# Fitting a nanobody to a DUF4440 protein

The surface this nanobody covered was largely hydrophobic: a helix rich in alanine and valine, neighbouring strands lined with nonpolar side chains, and loops offering backbone groups for hydrogen bonding. It belonged to a DUF4440 domain-containing protein from Burkholderiales.

Target sequence: MKDPRALKATQALMTSADETEASFYDAMRHGDVDRVMACWAEDEEIACVSPGGPRTVGTVAVRAAFAATLVAGPVHITIEHVRRMETAVCAVHHVTEKVQAMTSEGLQTAFVIATNVYLRTPQGWRMVAHHASAGMPQDLPDISEPHSTLH

Starting nanobody: QVQLVESGGGLVQAGGSLRLSCAASGLTLSTYANGWFRQAPGKEREFVAAIGWSGRTEYADSVKGRFTISRDNSKNTQYLQMNSLKPEDTAVYYCAAYGPLEAYMGLADAYWGQGTQVTVSS

Co-folded model of the target and the binder:
Amino acid sequence: MKDPRALKATQALMTSADETEASFYDAMRHGDVDRVMACWAEDEEIACVSPGGPRTVGTVAVRAAFAATLVAGPVHITIEHVRRMETAVCAVHHVTEKVQAMTSEGLQTAFVIATNVYLRTPQGWRMVAHHASAGMPQDLPDISEPHSTLH
Amino acid sequence: QVQLVESGGGLVQAGGSLRLSCAASGLTLSTYANGWFRQAPGKEREFVAAIGWSGRTEYADSVKGRFTISRDNSKNTQYLQMNSLKPEDTAVYYCAAYGPLEAYMGLADAYWGQGTQVTVSS
């Protein structure tokens, strides 16, 4: 229990998509490409679509896309409004991502809507797809204010 | 007005070397990630190399060990040293400057250069 690698390996065998998802977003917050890819299955058919971007397919291409993203620094993402459809071997999570970064113009916030797909493997649950697009403020489940401004 | 200008492209024999430059005006490159991307005819634009504002570097697997990205802050210029060039490196090369938000949200809002042609003959 003193070996950090043994603890990390145990966490990677977690039995839920939620734990894999938490690990993925934590790795993004740390800017750690190796930890990001540890959350993904190693397969020629995994796929990632970032907002406005092309579909990247396969472990090599998906790793390259995250490497290009994370060289700019960590991406601070808080997930909200998770909707889940799960079977014994497949989980689909629809999430809202609140994305924050400090820029030359101060703190910037953007919203992303994403669908994440996870499969159960012998090594635990692994992400196999991340499909994201830019969200609009009106696309967010805003707080329960009944008098929200109409568009 | 922000401008990124690539130079150093051209025709080279396989096994040869080129050094691309990307000079910036209207922004300070060292406060951004600085990247190189390439696009061959009929293909999607792909990541080649980047250097973060902290000096961290990343390379596509296809160029690792052959290409080196660097930045000279006193000249506000980034460089891509390309060694052991292969015909499959033939493309238009673009430099870019971007922050973490632009990177995650897609690079449409990044600052882009106009591109420089690299042609590697067999």

No binding measurements were used here; every structure and effect was predicted. Residues are numbered sequentially along each chain, without an antibody numbering scheme.

At the start, the nanobody's framework and all three binding loops (CDR1 to CDR3) met the target helix from Ala67 to Ala72, while CDR3 also reached across to the strands. Each new design was made from the best one so far, called the working design, and compared with it.

## 1. E58W

E58W, in CDR2, was predicted to bind much worse. The binder's Glu58 had rested against target Ala67 and Val71. Tryptophan kept both and reached target Val33, but binder Arg56 lost its hydrogen bond to the backbone of target Gly31. The bulky ring may have disturbed its neighbour.

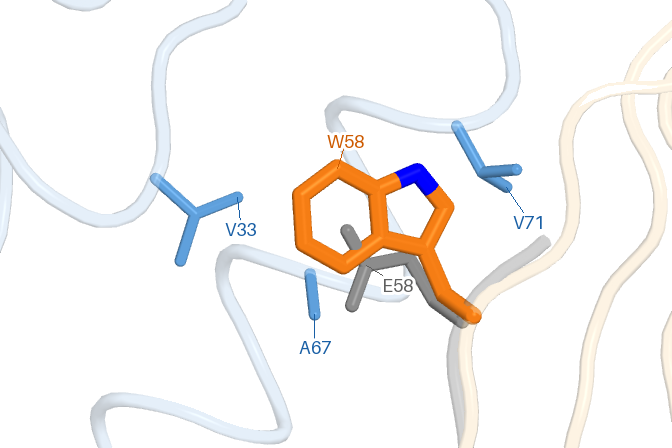
E58W, with the old side chain in gray, the new one in orange, and target Val33, Ala67 and Val71 in blue. These views use one predicted model apiece and draw its polar contacts as dashes; only those that persist from model to model count as bonds in the text.

## 2. Y98I/Y104L

Predicted affinity fell sharply with the CDR3 pair Y98I/Y104L. Binder Tyr98 had touched target Ala72 and hydrogen-bonded to the Ala68 backbone. Binder Tyr104 had nestled among target Met28, Val75, Ile77 and Val99, hydrogen-bonding to Glu97 and His130. The mutant could not be placed reliably, and the two mutations' effects could not be separated.

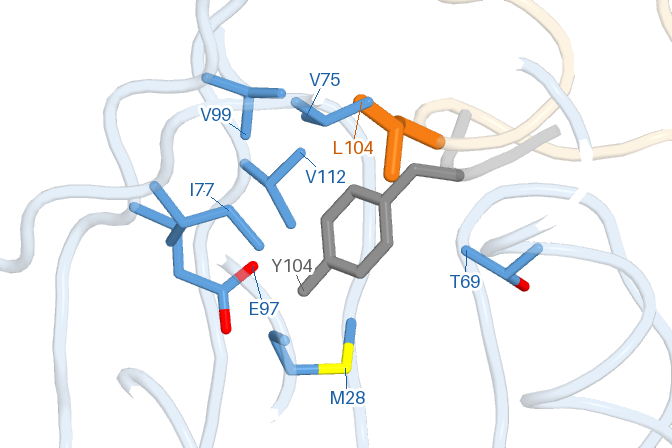
Y104L among target Met28, Val75, Ile77, Glu97 and Val99.

## 3. Y98F

Y98F left predicted binding essentially unchanged, and the working design kept its tyrosine. Phenylalanine, lacking the hydroxyl, gave up the hydrogen bond to target Ala68 but still lay against Ala72. That bond therefore seemed to contribute little.

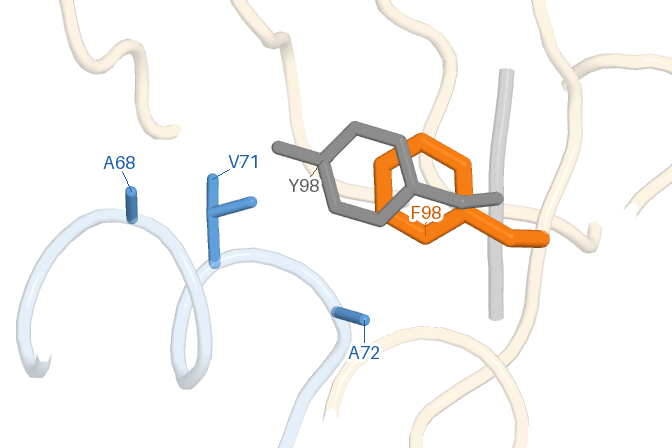
Y98F beside target Ala68, Val71 and Ala72.

## 4. A33G/Y98H

A33G/Y98H, spanning CDR1 and CDR3, came out far behind in the prediction. Both original residues had touched target Ala72, and no dependable binding geometry emerged for their replacements. Glycine removed a methyl group and histidine brought a smaller, more polar ring, so either could have loosened the fit around the helix.

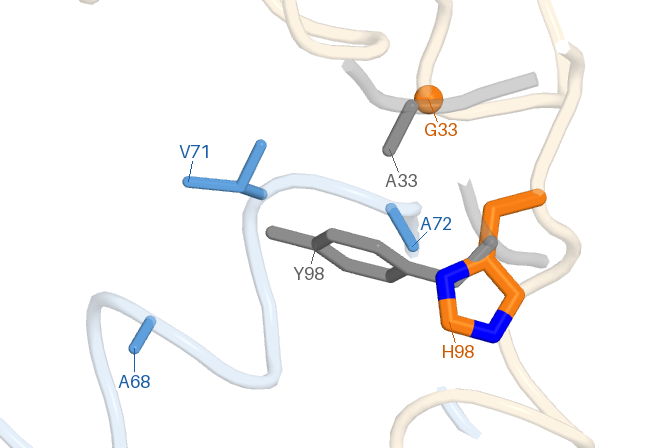
A33G/Y98H near target Ala68, Val71 and Ala72.

## 5. Y98Q

With Y98Q, predicted binding was greatly reduced. Glutamine could offer hydrogen bonds, but had no aromatic face to lay against target Ala72. That was a plausible cause, although the modelled complex was too uncertain to show new contacts.

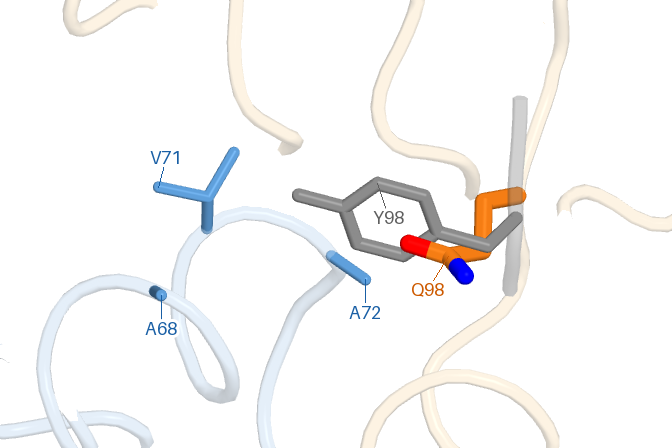
Y98Q alongside target Ala68, Val71 and Ala72.

## 6. A103F

The CDR3 mutation A103F was expected to hurt binding badly. Binder Ala103 had touched target Thr69, and phenylalanine added Ala68. The contacts alone did not explain the loss, though a large ring may have been awkward so close to the helix.

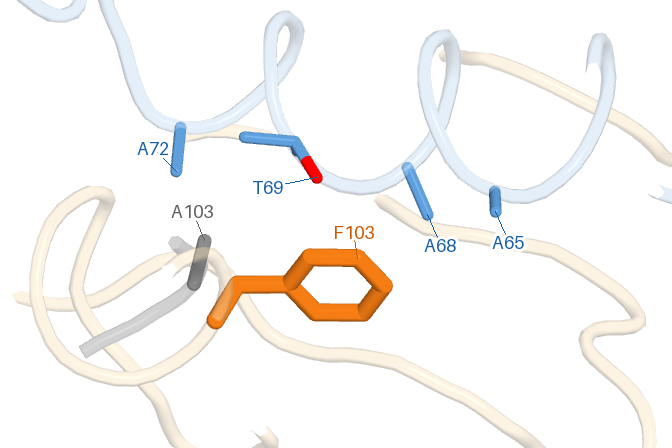
A103F with target Ala65, Ala68, Thr69 and Ala72.

## 7. Y104Q/G106N

Y104Q/G106N, both in CDR3, came out about level in the prediction and was not kept. Of the tyrosine's broad network, binder Gln104 retained only target Val99. Binder Asn106 grazed target Pro51 and Gly52, while binder Lys64 came near the similarly charged target Arg63. The contacts did not explain why so much could be lost so cheaply.

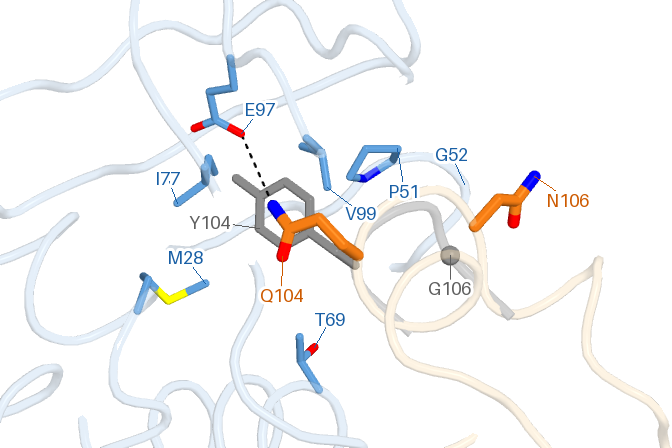
Y104Q/G106N near target Met28, Pro51, Gly52, Glu97 and Val99.

## 8. Y98L

Y98L was predicted to bind far worse. The tyrosine's contacts with target Ala68 and Ala72 gave way to an uncertain placement of the nanobody. Leucine is hydrophobic but branched, which suggested that greasiness alone could not replace a flat ring.

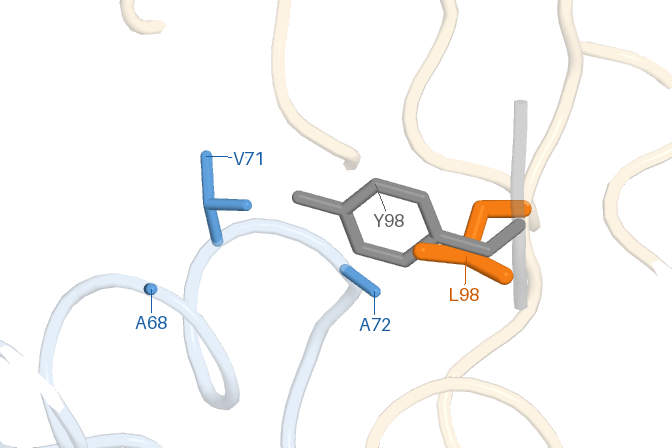
Y98L next to target Ala68, Val71 and Ala72.

## 9. Y98I

Predicted affinity fell steeply for Y98I alone. As with leucine, no trustworthy arrangement remained once the ring against target Ala72 was gone. This mutation was thus sufficient to account for the loss in design 2, leaving the effect of Y104L unknown.

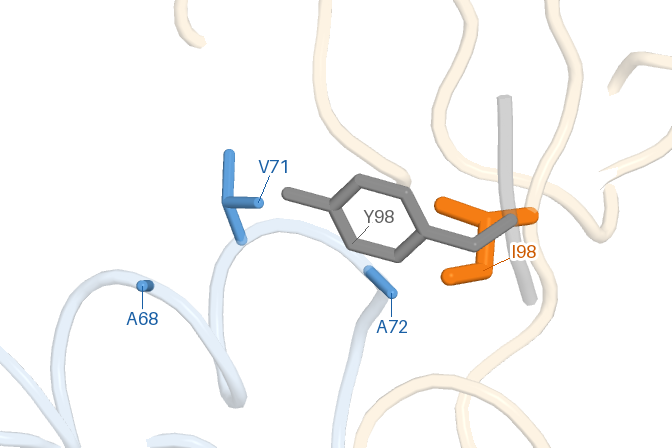
Y98I shown with target Ala68, Val71 and Ala72.

## 10. P100Y/Y104N

The CDR3 pair P100Y/Y104N reduced predicted binding. Binder Pro100 had touched target Ala72 and Ala101, whereas tyrosine spread across Thr69, Ala72, Val75 and Val99. Binder Trp53 gained a hydrogen bond to the target's Gly73 backbone. However, binder Asn104 only skimmed the surface and Met105 lost target Ala110, losses that may have outweighed the gains.

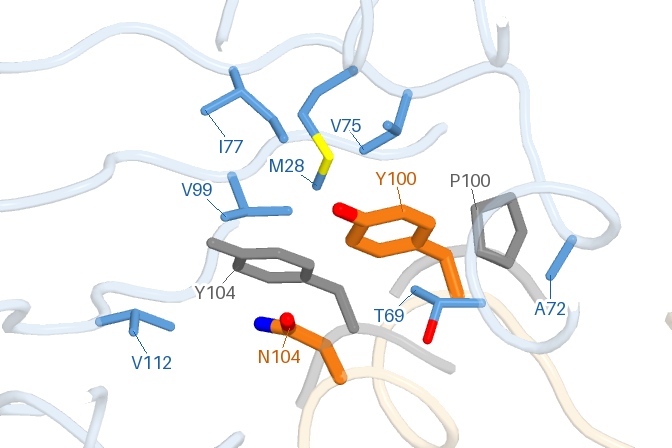
P100Y/Y104N among target Met28, Thr69, Ala72, Val75 and Val99.

## 11. P100A

P100A improved predicted binding and became the working design. Alanine stayed against target Ala72 and exchanged contact with target Ala101 for Gly73. Proline restricts the backbone and lacks an amide hydrogen, so replacing it may have let CDR3 settle more comfortably without adding bulk.

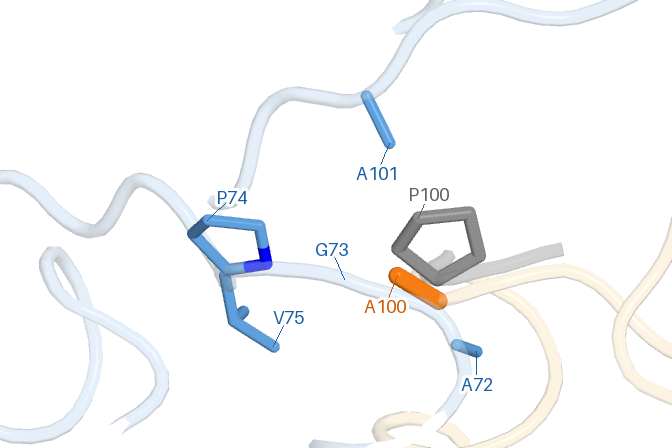
P100A beside target Ala72, Gly73 and Ala101.

## 12. R56I/A100W

R56I/A100W came out far behind the new working design in the prediction. In CDR2, Arg56 had lain against target Val71 and hydrogen-bonded to the backbones of Gly31 and Leu70, bonds that isoleucine's side chain could not make. Binder Trp100 touched a wide hydrophobic patch, but binder Tyr104 lost target Val75 and binder Met105 lost target Ala110. Missing bonds, crowding or both could have been responsible.

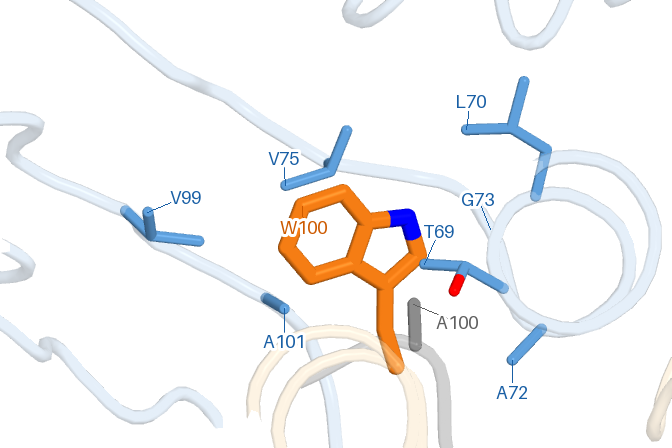
A100W among target Thr69, Leu70, Ala72, Val75, Val99 and Ala101.

## 13. I51F/Y104R

I51F/Y104R was expected to hurt considerably. CDR2 position 51 only brushed target Val71 with either side chain, though binder Arg56 lost its packing there. Binder Arg104 formed a salt bridge with target Glu97 but gave up Val75 and Ile77. Burying a charge may have been costly, or phenylalanine may have shifted CDR2.

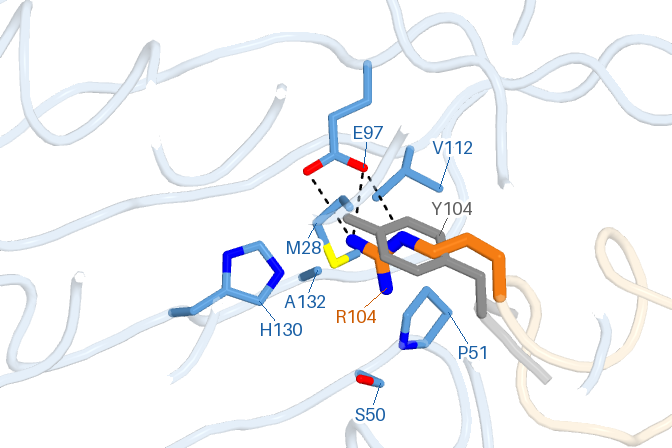
Y104R near target Met28, Glu97 and His130.

## 14. T31N/W53R

Predicted affinity rose with T31N/W53R, and both mutations joined P100A in the working design. CDR1 position 31 had no stable target contact before or after, while CDR2 position 53 went from grazing target Ala72 to grazing Met102.

The gains appeared elsewhere. Binder Tyr32 met target Ser104, binder Leu101 met target Ala101, and binder Ala100 formed a backbone-to-backbone hydrogen bond with target Met102. The pair may have acted indirectly by repositioning the loops, and neither mutation could be credited alone.

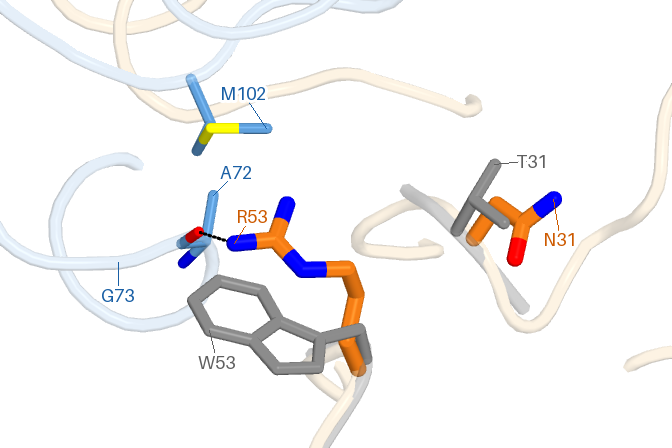
T31N/W53R with target Ala72, Gly73 and Met102.

## 15. A100M/L101F

Predicted binding was strongly reduced by A100M/L101F in CDR3. Both larger residues still found packing partners, including target Ala101, but both positions lost their backbone hydrogen bonds to target Met102. Binder Tyr32 and Glu102 also lost contacts with target Ser104, suggesting that added bulk pushed this target loop away.

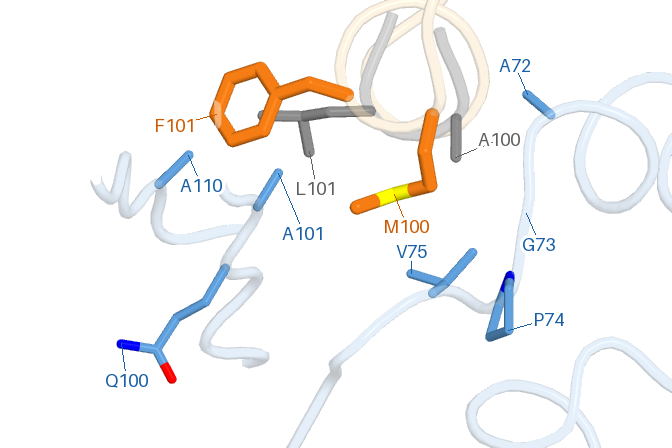
A100M/L101F beside target Ala72, Val75, Ala101 and Ala110.

## 16. L101E

The L101E design was predicted to bind much worse. Binder Leu101 had sat among target Val99, Ala101, Thr103, Gln108 and Ala110. Glutamate instead reached toward target Val75 and hydrogen-bonded to His76, while the backbone bond to Met102 disappeared. A charged side chain probably suited the leucine's largely nonpolar site poorly.

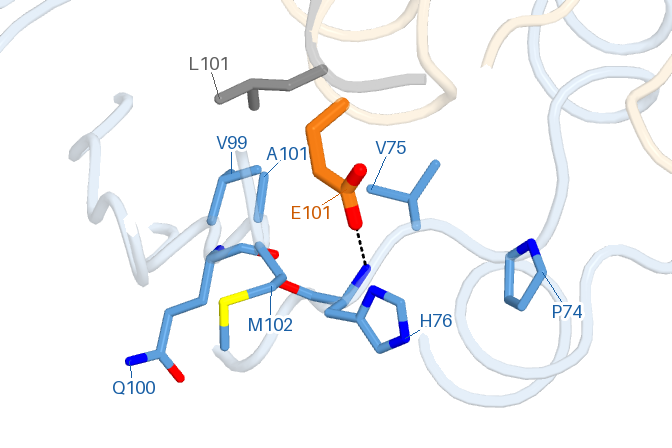
L101E near target Val75, His76, Val99, Ala101 and Met102.

## 17. E102K

E102K, a charge reversal in CDR3, came out behind in the prediction. Binder Glu102 had rested against target Thr103 and Ser104, hydrogen-bonding to the serine's backbone and side chain. Lysine made no lasting contact, and binder Ala100 lost its bond to target Met102. A likely reason was that lysine's side chain could not accept hydrogen bonds as the carboxylate had.

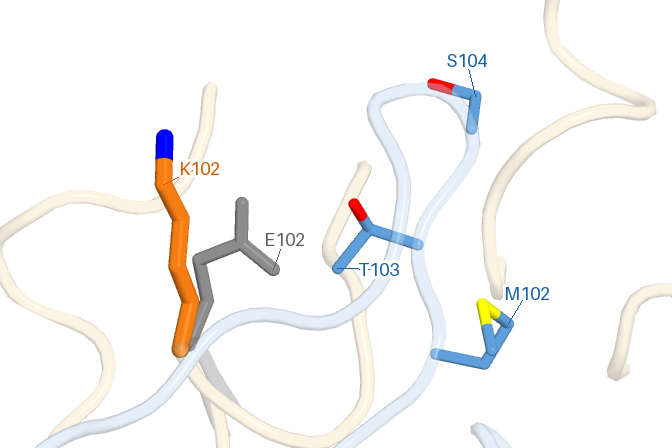
E102K alongside target Met102, Thr103 and Ser104.

## The final design

The best design was number 14, carrying T31N/W53R/P100A. It was predicted to bind far better than the starting nanobody, and its interface was modelled with confidence.

Final sequence: QVQLVESGGGLVQAGGSLRLSCAASGLTLSNYANGWFRQAPGKEREFVAAIGRSGRTEYADSVKGRFTISRDNSKNTQYLQMNSLKPEDTAVYYCAAYGALEAYMGLADAYWGQGTQVTVSS

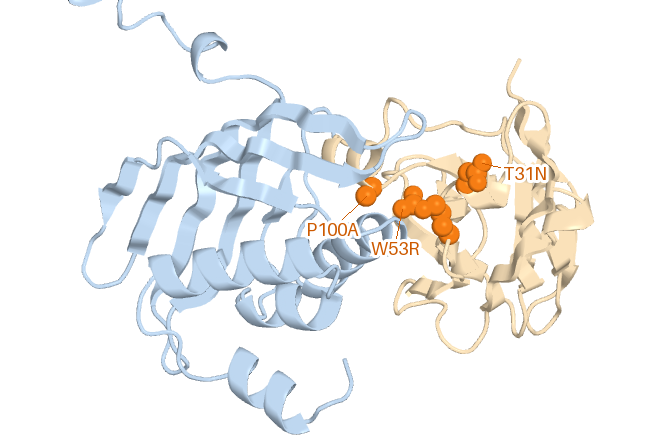
The final complex, with the target in pale blue, the nanobody in pale orange and the changed side chains as orange spheres.

## What this target wants from a binder

Along the target helix, the predictions favored tyrosine or phenylalanine at binder position 98, where the ring seemed to matter more than the hydroxyl. Leucine, isoleucine and glutamine all fared badly. Binder Glu58 and Ala103 were preferred to the large aromatics tried, and Arg56 supplied hydrogen bonds to the target backbone.

At the target loop from Met102 to Ser104, they favored a small Ala100, a hydrophobic Leu101 and a hydrogen-bond-accepting Glu102 in the binder, together with the Asn31 and Arg53 pair. Binder Tyr104 and Met105 covered the strands, although Gln104 was tolerated alongside Asn106.

The predictions argued against added bulk around binder position 100 (tested only in paired mutations), glutamate at 101 and lysine at 102. Even on this hydrophobic surface, they favored a close backbone fit over bigger side chains that simply touched more of the target.